Student: The target is thioredoxin from Moheibacter: MFVEIAEDNLQEVLNQNPKVLVQFGATWCGNCRLLKPKVKRLAEAYPEIQFIYVDAEKFPESRKLAEVNNLPTFAIFKDGKFVNQVVTSKEEHLKEITNEIAGL

The starting minibinder is: NKEEEKKKLKYINIIVQNFLNQAEDQEDPKIKKKIKKLTKKIEKELKKKAKKLSNTELADFVIKFLREKEPEFLKLFPPEFLRFLKDRAIEKQ

Co-folded model of the target and the binder:
Amino acid sequence: MFVEIAEDNLQEVLNQNPKVLVQFGATWCGNCRLLKPKVKRLAEAYPEIQFIYVDAEKFPESRKLAEVNNLPTFAIFKDGKFVNQVVTSKEEHLKEITNEIAGL
Amino acid sequence: NKEEEKKKLKYINIIVQNFLNQAEDQEDPKIKKKIKKLTKKIEKELKKKAKKLSNTELADFVIKFLREKEPEFLKLFPPEFLRFLKDRAIEKQ
């Protein structure tokens, strides 16, 4: 499932879902917009993973759950705990980190 | 000291990478080239200032530099982008 959070509550989402992949983005980030549809398609292929989009400018407490210094940042969480992240504009790298959380 | 210098260089790299990312978002190669040239100017100035300025002051310098020296670029670097960069200095990244 793909969900864009409307409140600064990512920790709550992490507590409720065993496997989470988060895309951190912003309205000024072109690569964030280009990759967002690809993340939505991955969500269809991986029903066991909760895919979350976080506007990193609007939601500072949520963005602090990872190290968000550049966008897009993709972060994976298992059982509420940070596992790994990558900053990338390439679908290949997005697929790699998705496979990483899928195999946990 | 070495720890403080490392933190400043890390922050400068965060600024540079975010500017380069905005260049990659542009379809027009003339605009990409202009942003890359601007980024080199900013990086050079930040490295000069790093000995005297904190990361927060470096962020303020970038904002002032764009506003005063390169105002045509403000359309490409909206207030939200600049706020994100300044927040990186404040949040002790």

Tutor: All structures and shifts in binding here are computed predictions, unconfirmed by measurement.

Student: What does changing the binder's N to R at position 18 and Q to A at position 22 do to the complex?

Tutor: It greatly weakens predicted binding. In the binder's first helix, N18 hydrogen-bonds to the target's N69 backbone and rests against N70, while binder Q22 only grazes target W28. The mutant has no reliable pose. Arginine may be too long here, though neither change is tested alone.

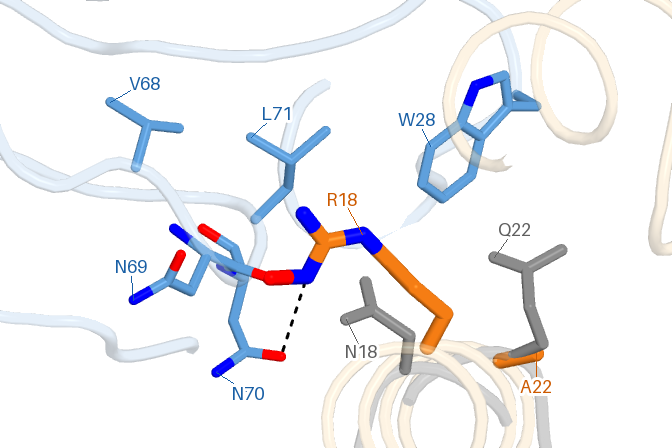
N to R at 18 and Q to A at 22, old side chains gray and new orange, with target W28, N69 and N70 in blue. Only one of the repeated predictions is pictured each time, with dashes for its possible hydrogen bonds; some don't hold up in repeat predictions, and the text doesn't count them.

Student: Can F to L at position 84 out-bind the reference, our starting design?

Tutor: No, it is predicted to fall far short. F84, in the binder's fifth helix, nestles against target W28, V68, N69 and L71. With leucine, no convincing complex emerges, suggesting this patch needs a broad aromatic ring.

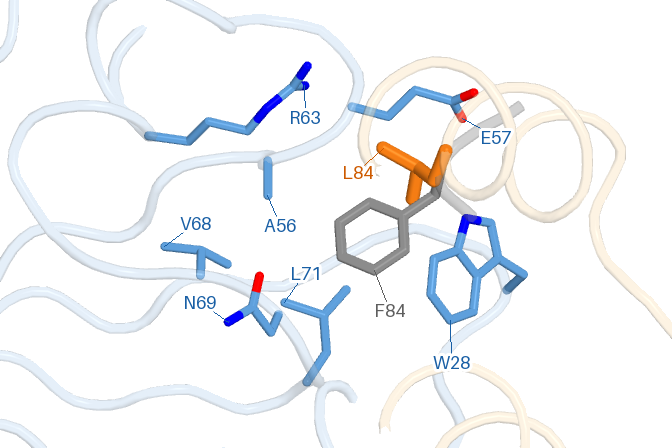
F to L at 84, overlaid on the reference pose, with target W28, V68, N69 and L71.

Student: Is N to Q at position 18 with R to K at position 88 beneficial, detrimental or neutral?

Tutor: Severely detrimental in the prediction. Binder R88 lies against target R63 and N69 and hydrogen-bonds to the V68 backbone. Both changes preserve general chemistry, yet the mutant cannot be placed reliably, so exact reach may matter at either position.

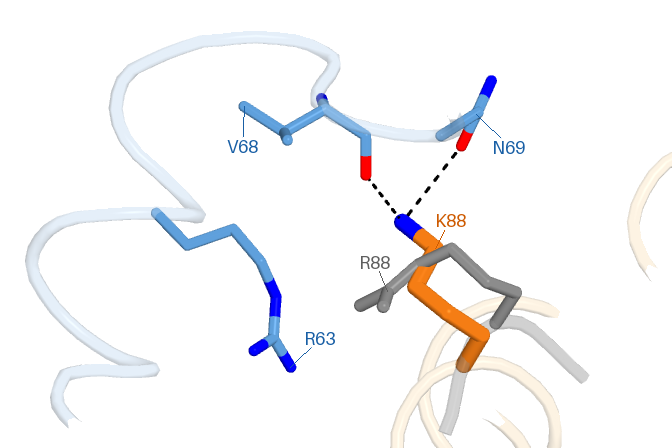
R to K at 88, with target R63, V68 and N69.

Student: Could K to A at position 10 boost affinity?

Tutor: No, predicted binding stays about level. Alanine gives up a salt bridge to target E67, which therefore seems dispensable. The reference keeps K10.

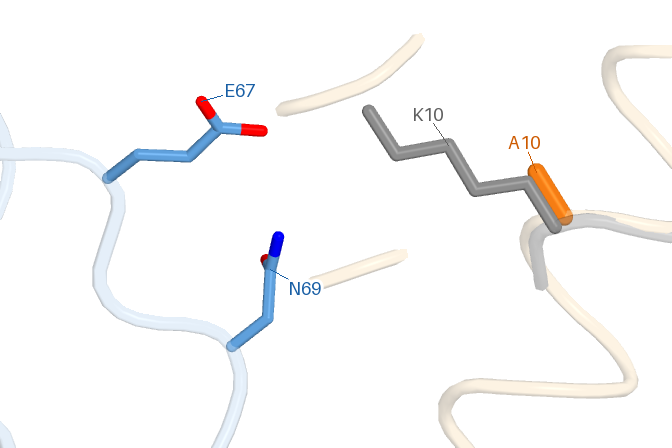
K to A at 10, with target E67 and N69.

Student: Does R to G at position 83 with R to S at position 88 tighten or loosen the modelled complex?

Tutor: It loosens it. Glycine loses the salt bridge to target E57. Serine still touches target N69 and hydrogen-bonds to R63, but binder D87 loses its bridge to that arginine. The lost charge pairs, or glycine's flexibility within a helix, could be responsible.

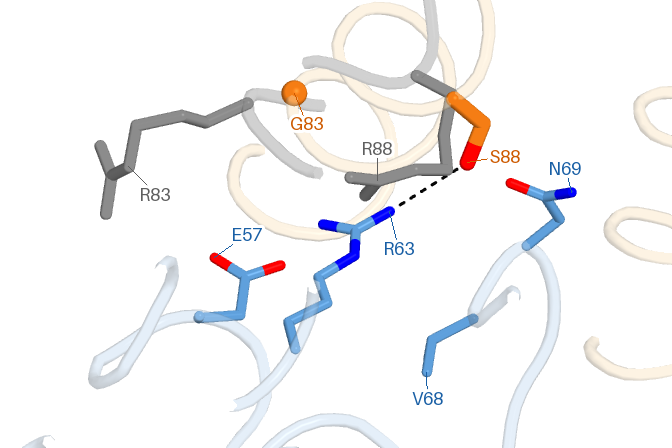
R to G at 83 and R to S at 88, with target E57, R63 and N69.

Student: What do F to W at position 84 and K to H at position 92 do to binding?

Tutor: They strengthen it in the prediction, making this mutant the reference. Tryptophan keeps target W28, N69 and L71 and also reaches A56, E57 and R63. Histidine hydrogen-bonds to target N69, where lysine has no lasting contact. The larger ring, the new bond or both may help.

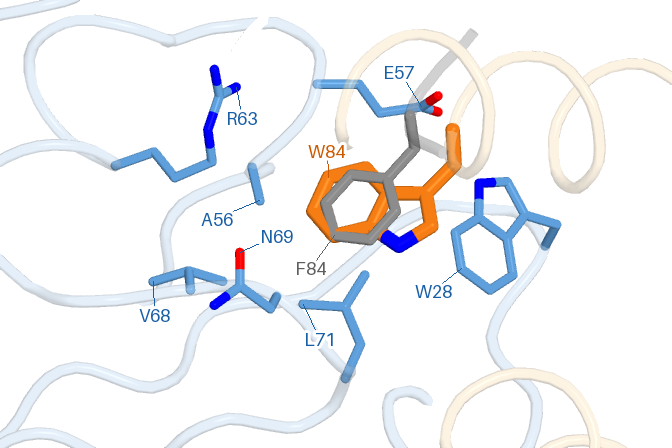
F to W at 84, with target W28, A56, E57, R63, N69 and L71.

Student: Can F to M at position 81 out-bind this reference?

Tutor: No, the prediction is roughly a tie, so F81 stays. Both side chains lean on target W28, suggesting that a flexible hydrophobic group can replace the ring here.

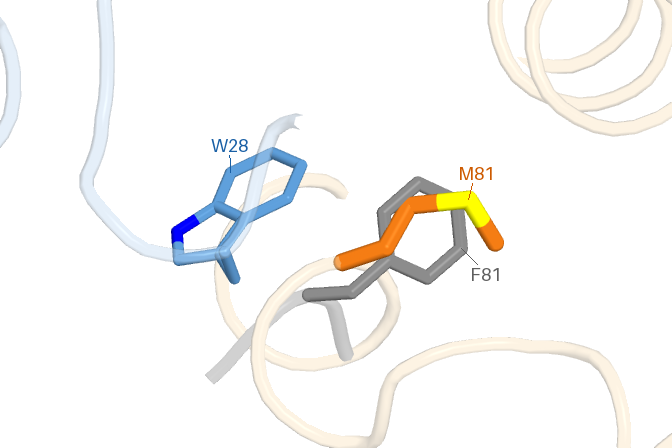
F to M at 81, beside target W28.

Student: How would you label E to D at position 24 with E to K at position 91?

Tutor: Detrimental to computed binding. Binder E24 only brushes target N31, whereas aspartate hydrogen-bonds to N31 and S89. Lysine trades a salt bridge with target R63 for one with E67, and binder W84 loses touch with target L71. The new polar contacts apparently fail to repay the losses.

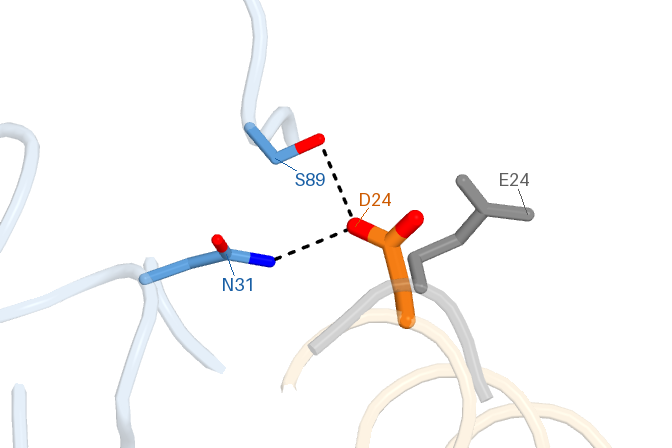
E to D at 24, with target N31 and S89.

Student: Could W to M at position 84 with E to Y at position 91 boost affinity?

Tutor: No, expected binding drops sharply, with no dependable pose. The mutant removes both the broad ring and the charge that pairs with target R63. Losing the ring echoes the leucine result, though tyrosine may share the blame.

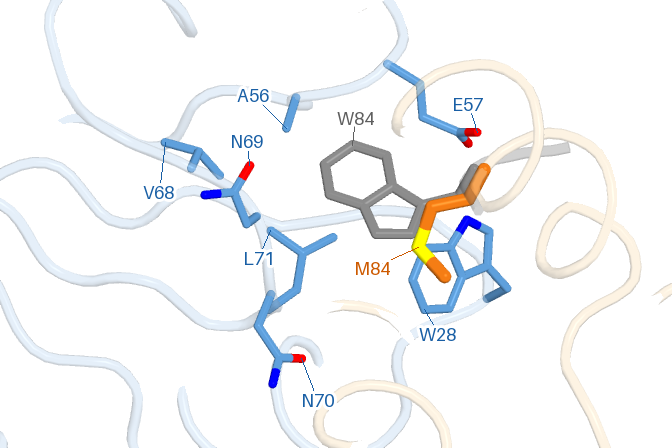
W to M at 84, overlaid on the reference pose, with target W28, N69 and L71.

Student: Do K to E at position 10 and N to D at position 18 tighten or loosen the modelled complex?

Tutor: They loosen it greatly, leaving the binder's placement uncertain. Glutamate may repel target E67, while aspartate lacks the amide group that lets asparagine donate a hydrogen bond to the target's backbone.

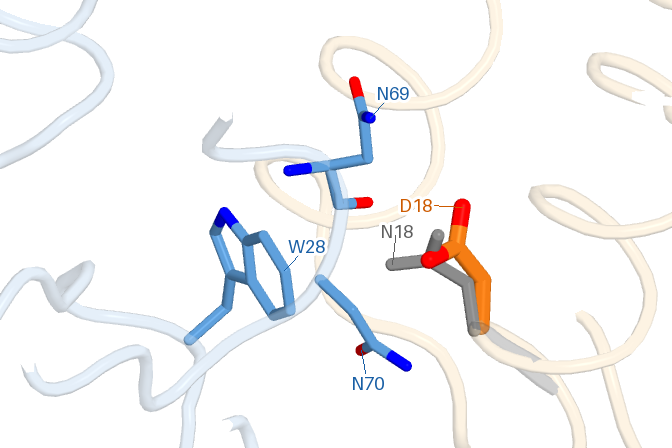
N to D at 18, overlaid on the reference pose, with target W28, N69 and N70.

Student: What do Q to N at position 17 and R to N at position 88 do to the complex?

Tutor: They weaken predicted binding considerably. Binder position 17 loses a backbone hydrogen bond to target N70. At 88, packing against target N69 gives way to hydrogen bonds with its backbone and with R63. These contacts do not readily explain so large a drop.

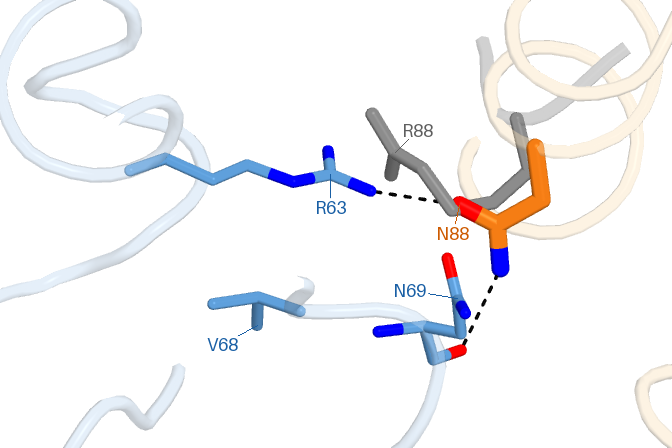
R to N at 88, with target R63, V68 and N69.

Student: Can D to E at position 25 with F to Y at position 65 out-bind the reference?

Tutor: Yes, it is predicted to, and both changes carry forward. Glutamate keeps the hydrogen bonds to the target's G30 and N31 backbone and adds packing against N31, perhaps through its longer reach. Neither residue at binder position 65 steadily touches the target, but an indirect contribution remains possible.

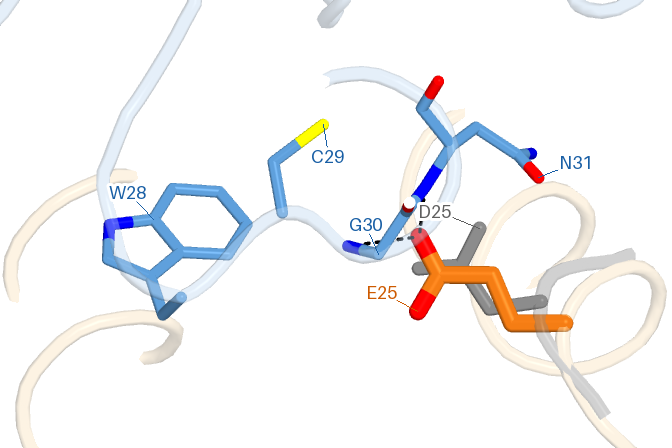
D to E at 25, with target G30 and N31.

Student: Which label fits Q to A at position 17 with E to K at position 91?

Tutor: Detrimental, by prediction. Alanine's backbone hydrogen-bonds to target N70, which glutamine now only skims. Lysine, however, loses the bridge to target R63 and finds no steady partner, so the charge reversal seems the likelier cause.

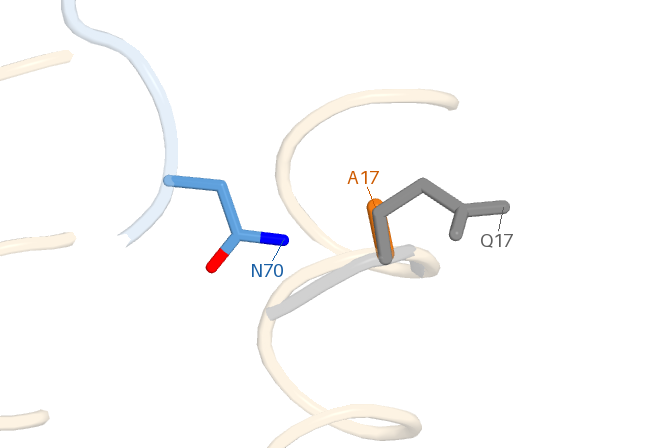
Q to A at 17, beside target N70.

Student: Could Q to G at position 17 boost affinity?

Tutor: Yes, predicted binding improves, and this becomes the reference. Like glutamine, glycine hardly meets target N70. Binder P78 gains contact with target W28, while binder W84 and H92 lose some packing. The contacts leave this gain unexplained.

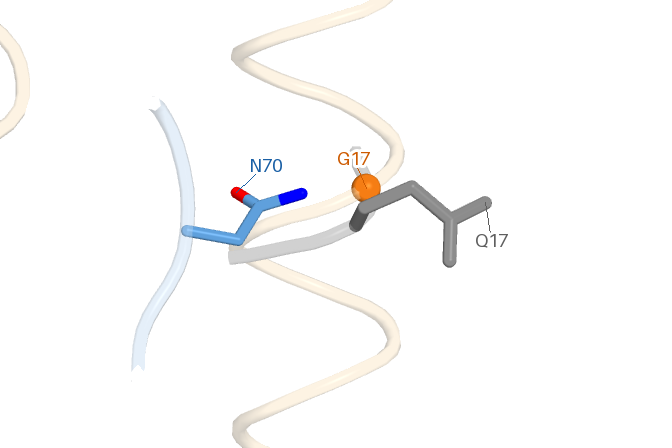
Q to G at 17, beside target N70.

Student: Does E to F at position 80 with E to K at position 91 tighten or loosen the modelled complex?

Tutor: It loosens it drastically, and no trustworthy pose remains. In the reference, E80 rests on target W28 and E91 pairs with target R63. Losing either acid could contribute.

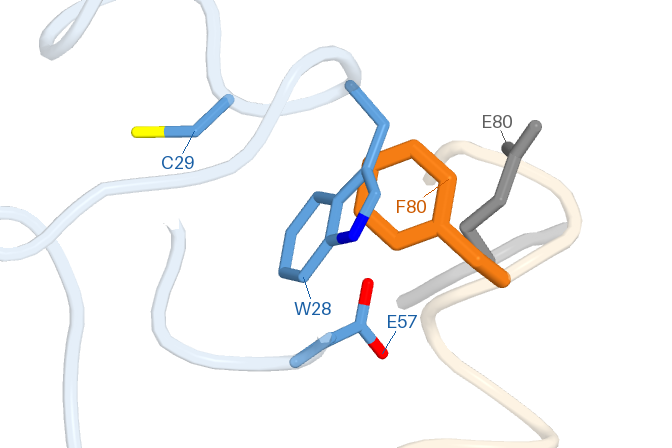
E to F at 80, overlaid on the reference pose, with target W28, C29 and E57.

Student: What do E to M at position 5 and E to K at position 80 do to binding?

Tutor: They weaken it greatly in the model. Binder position 5 makes no stable target contact either way. Lysine still touches target W28, but binder R83 loses its bridge to target E57, so the added positive charge may disturb that pairing.

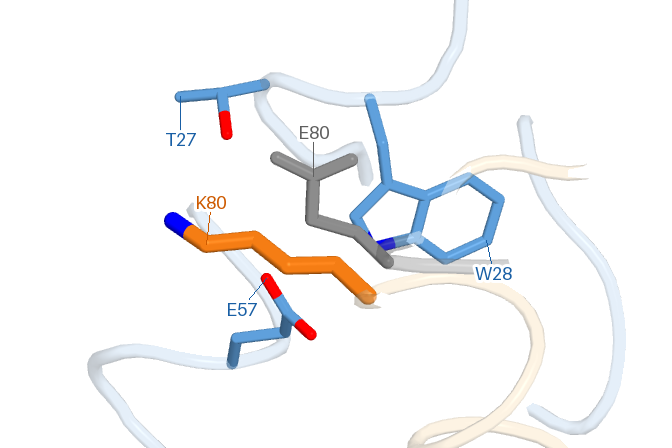
E to K at 80, with target T27, W28 and E57.

Student: Which design comes out best overall?

Tutor: The one combining Q to G at 17, D to E at 25, F to Y at 65, F to W at 84 and K to H at 92. It has a confidently modelled interface and is predicted to bind far better than the start: NKEEEKKKLKYINIIVGNFLNQAEEQEDPKIKKKIKKLTKKIEKELKKKAKKLSNTELADFVIKYLREKEPEFLKLFPPEFLRWLKDRAIEHQ

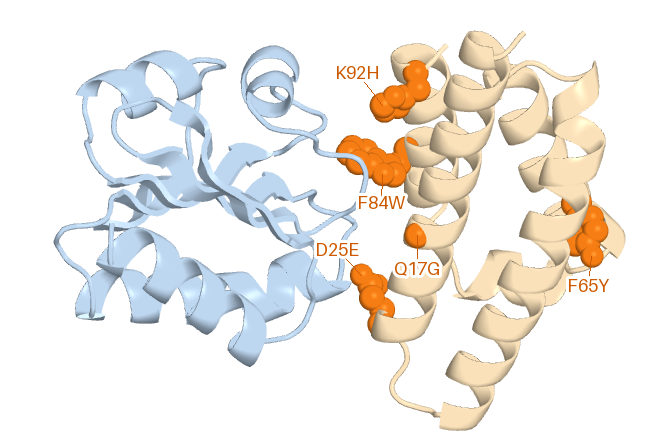
The final complex, target pale blue and binder pale orange, with side chains that differ from the start as orange spheres.

Student: What does this target want from a binder?

Tutor: The predictions favor a large aromatic at binder position 84, against target W28, N69 and L71, with a hydrophobic neighbor at 81. They favor asparagine at 18 and glutamate at 25 for bonding to the target's backbone, arginine at 88 and histidine at 92 beside target N69, and glycine at 17. Binder R83 and E91 complement target E57 and R63, while binder K10 seems optional.

They argue against nonaromatic residues at 84, replacing N18 or R88, and removing the acids at 80 and 91. Most of these preferences come from paired changes, so individual roles remain inferences.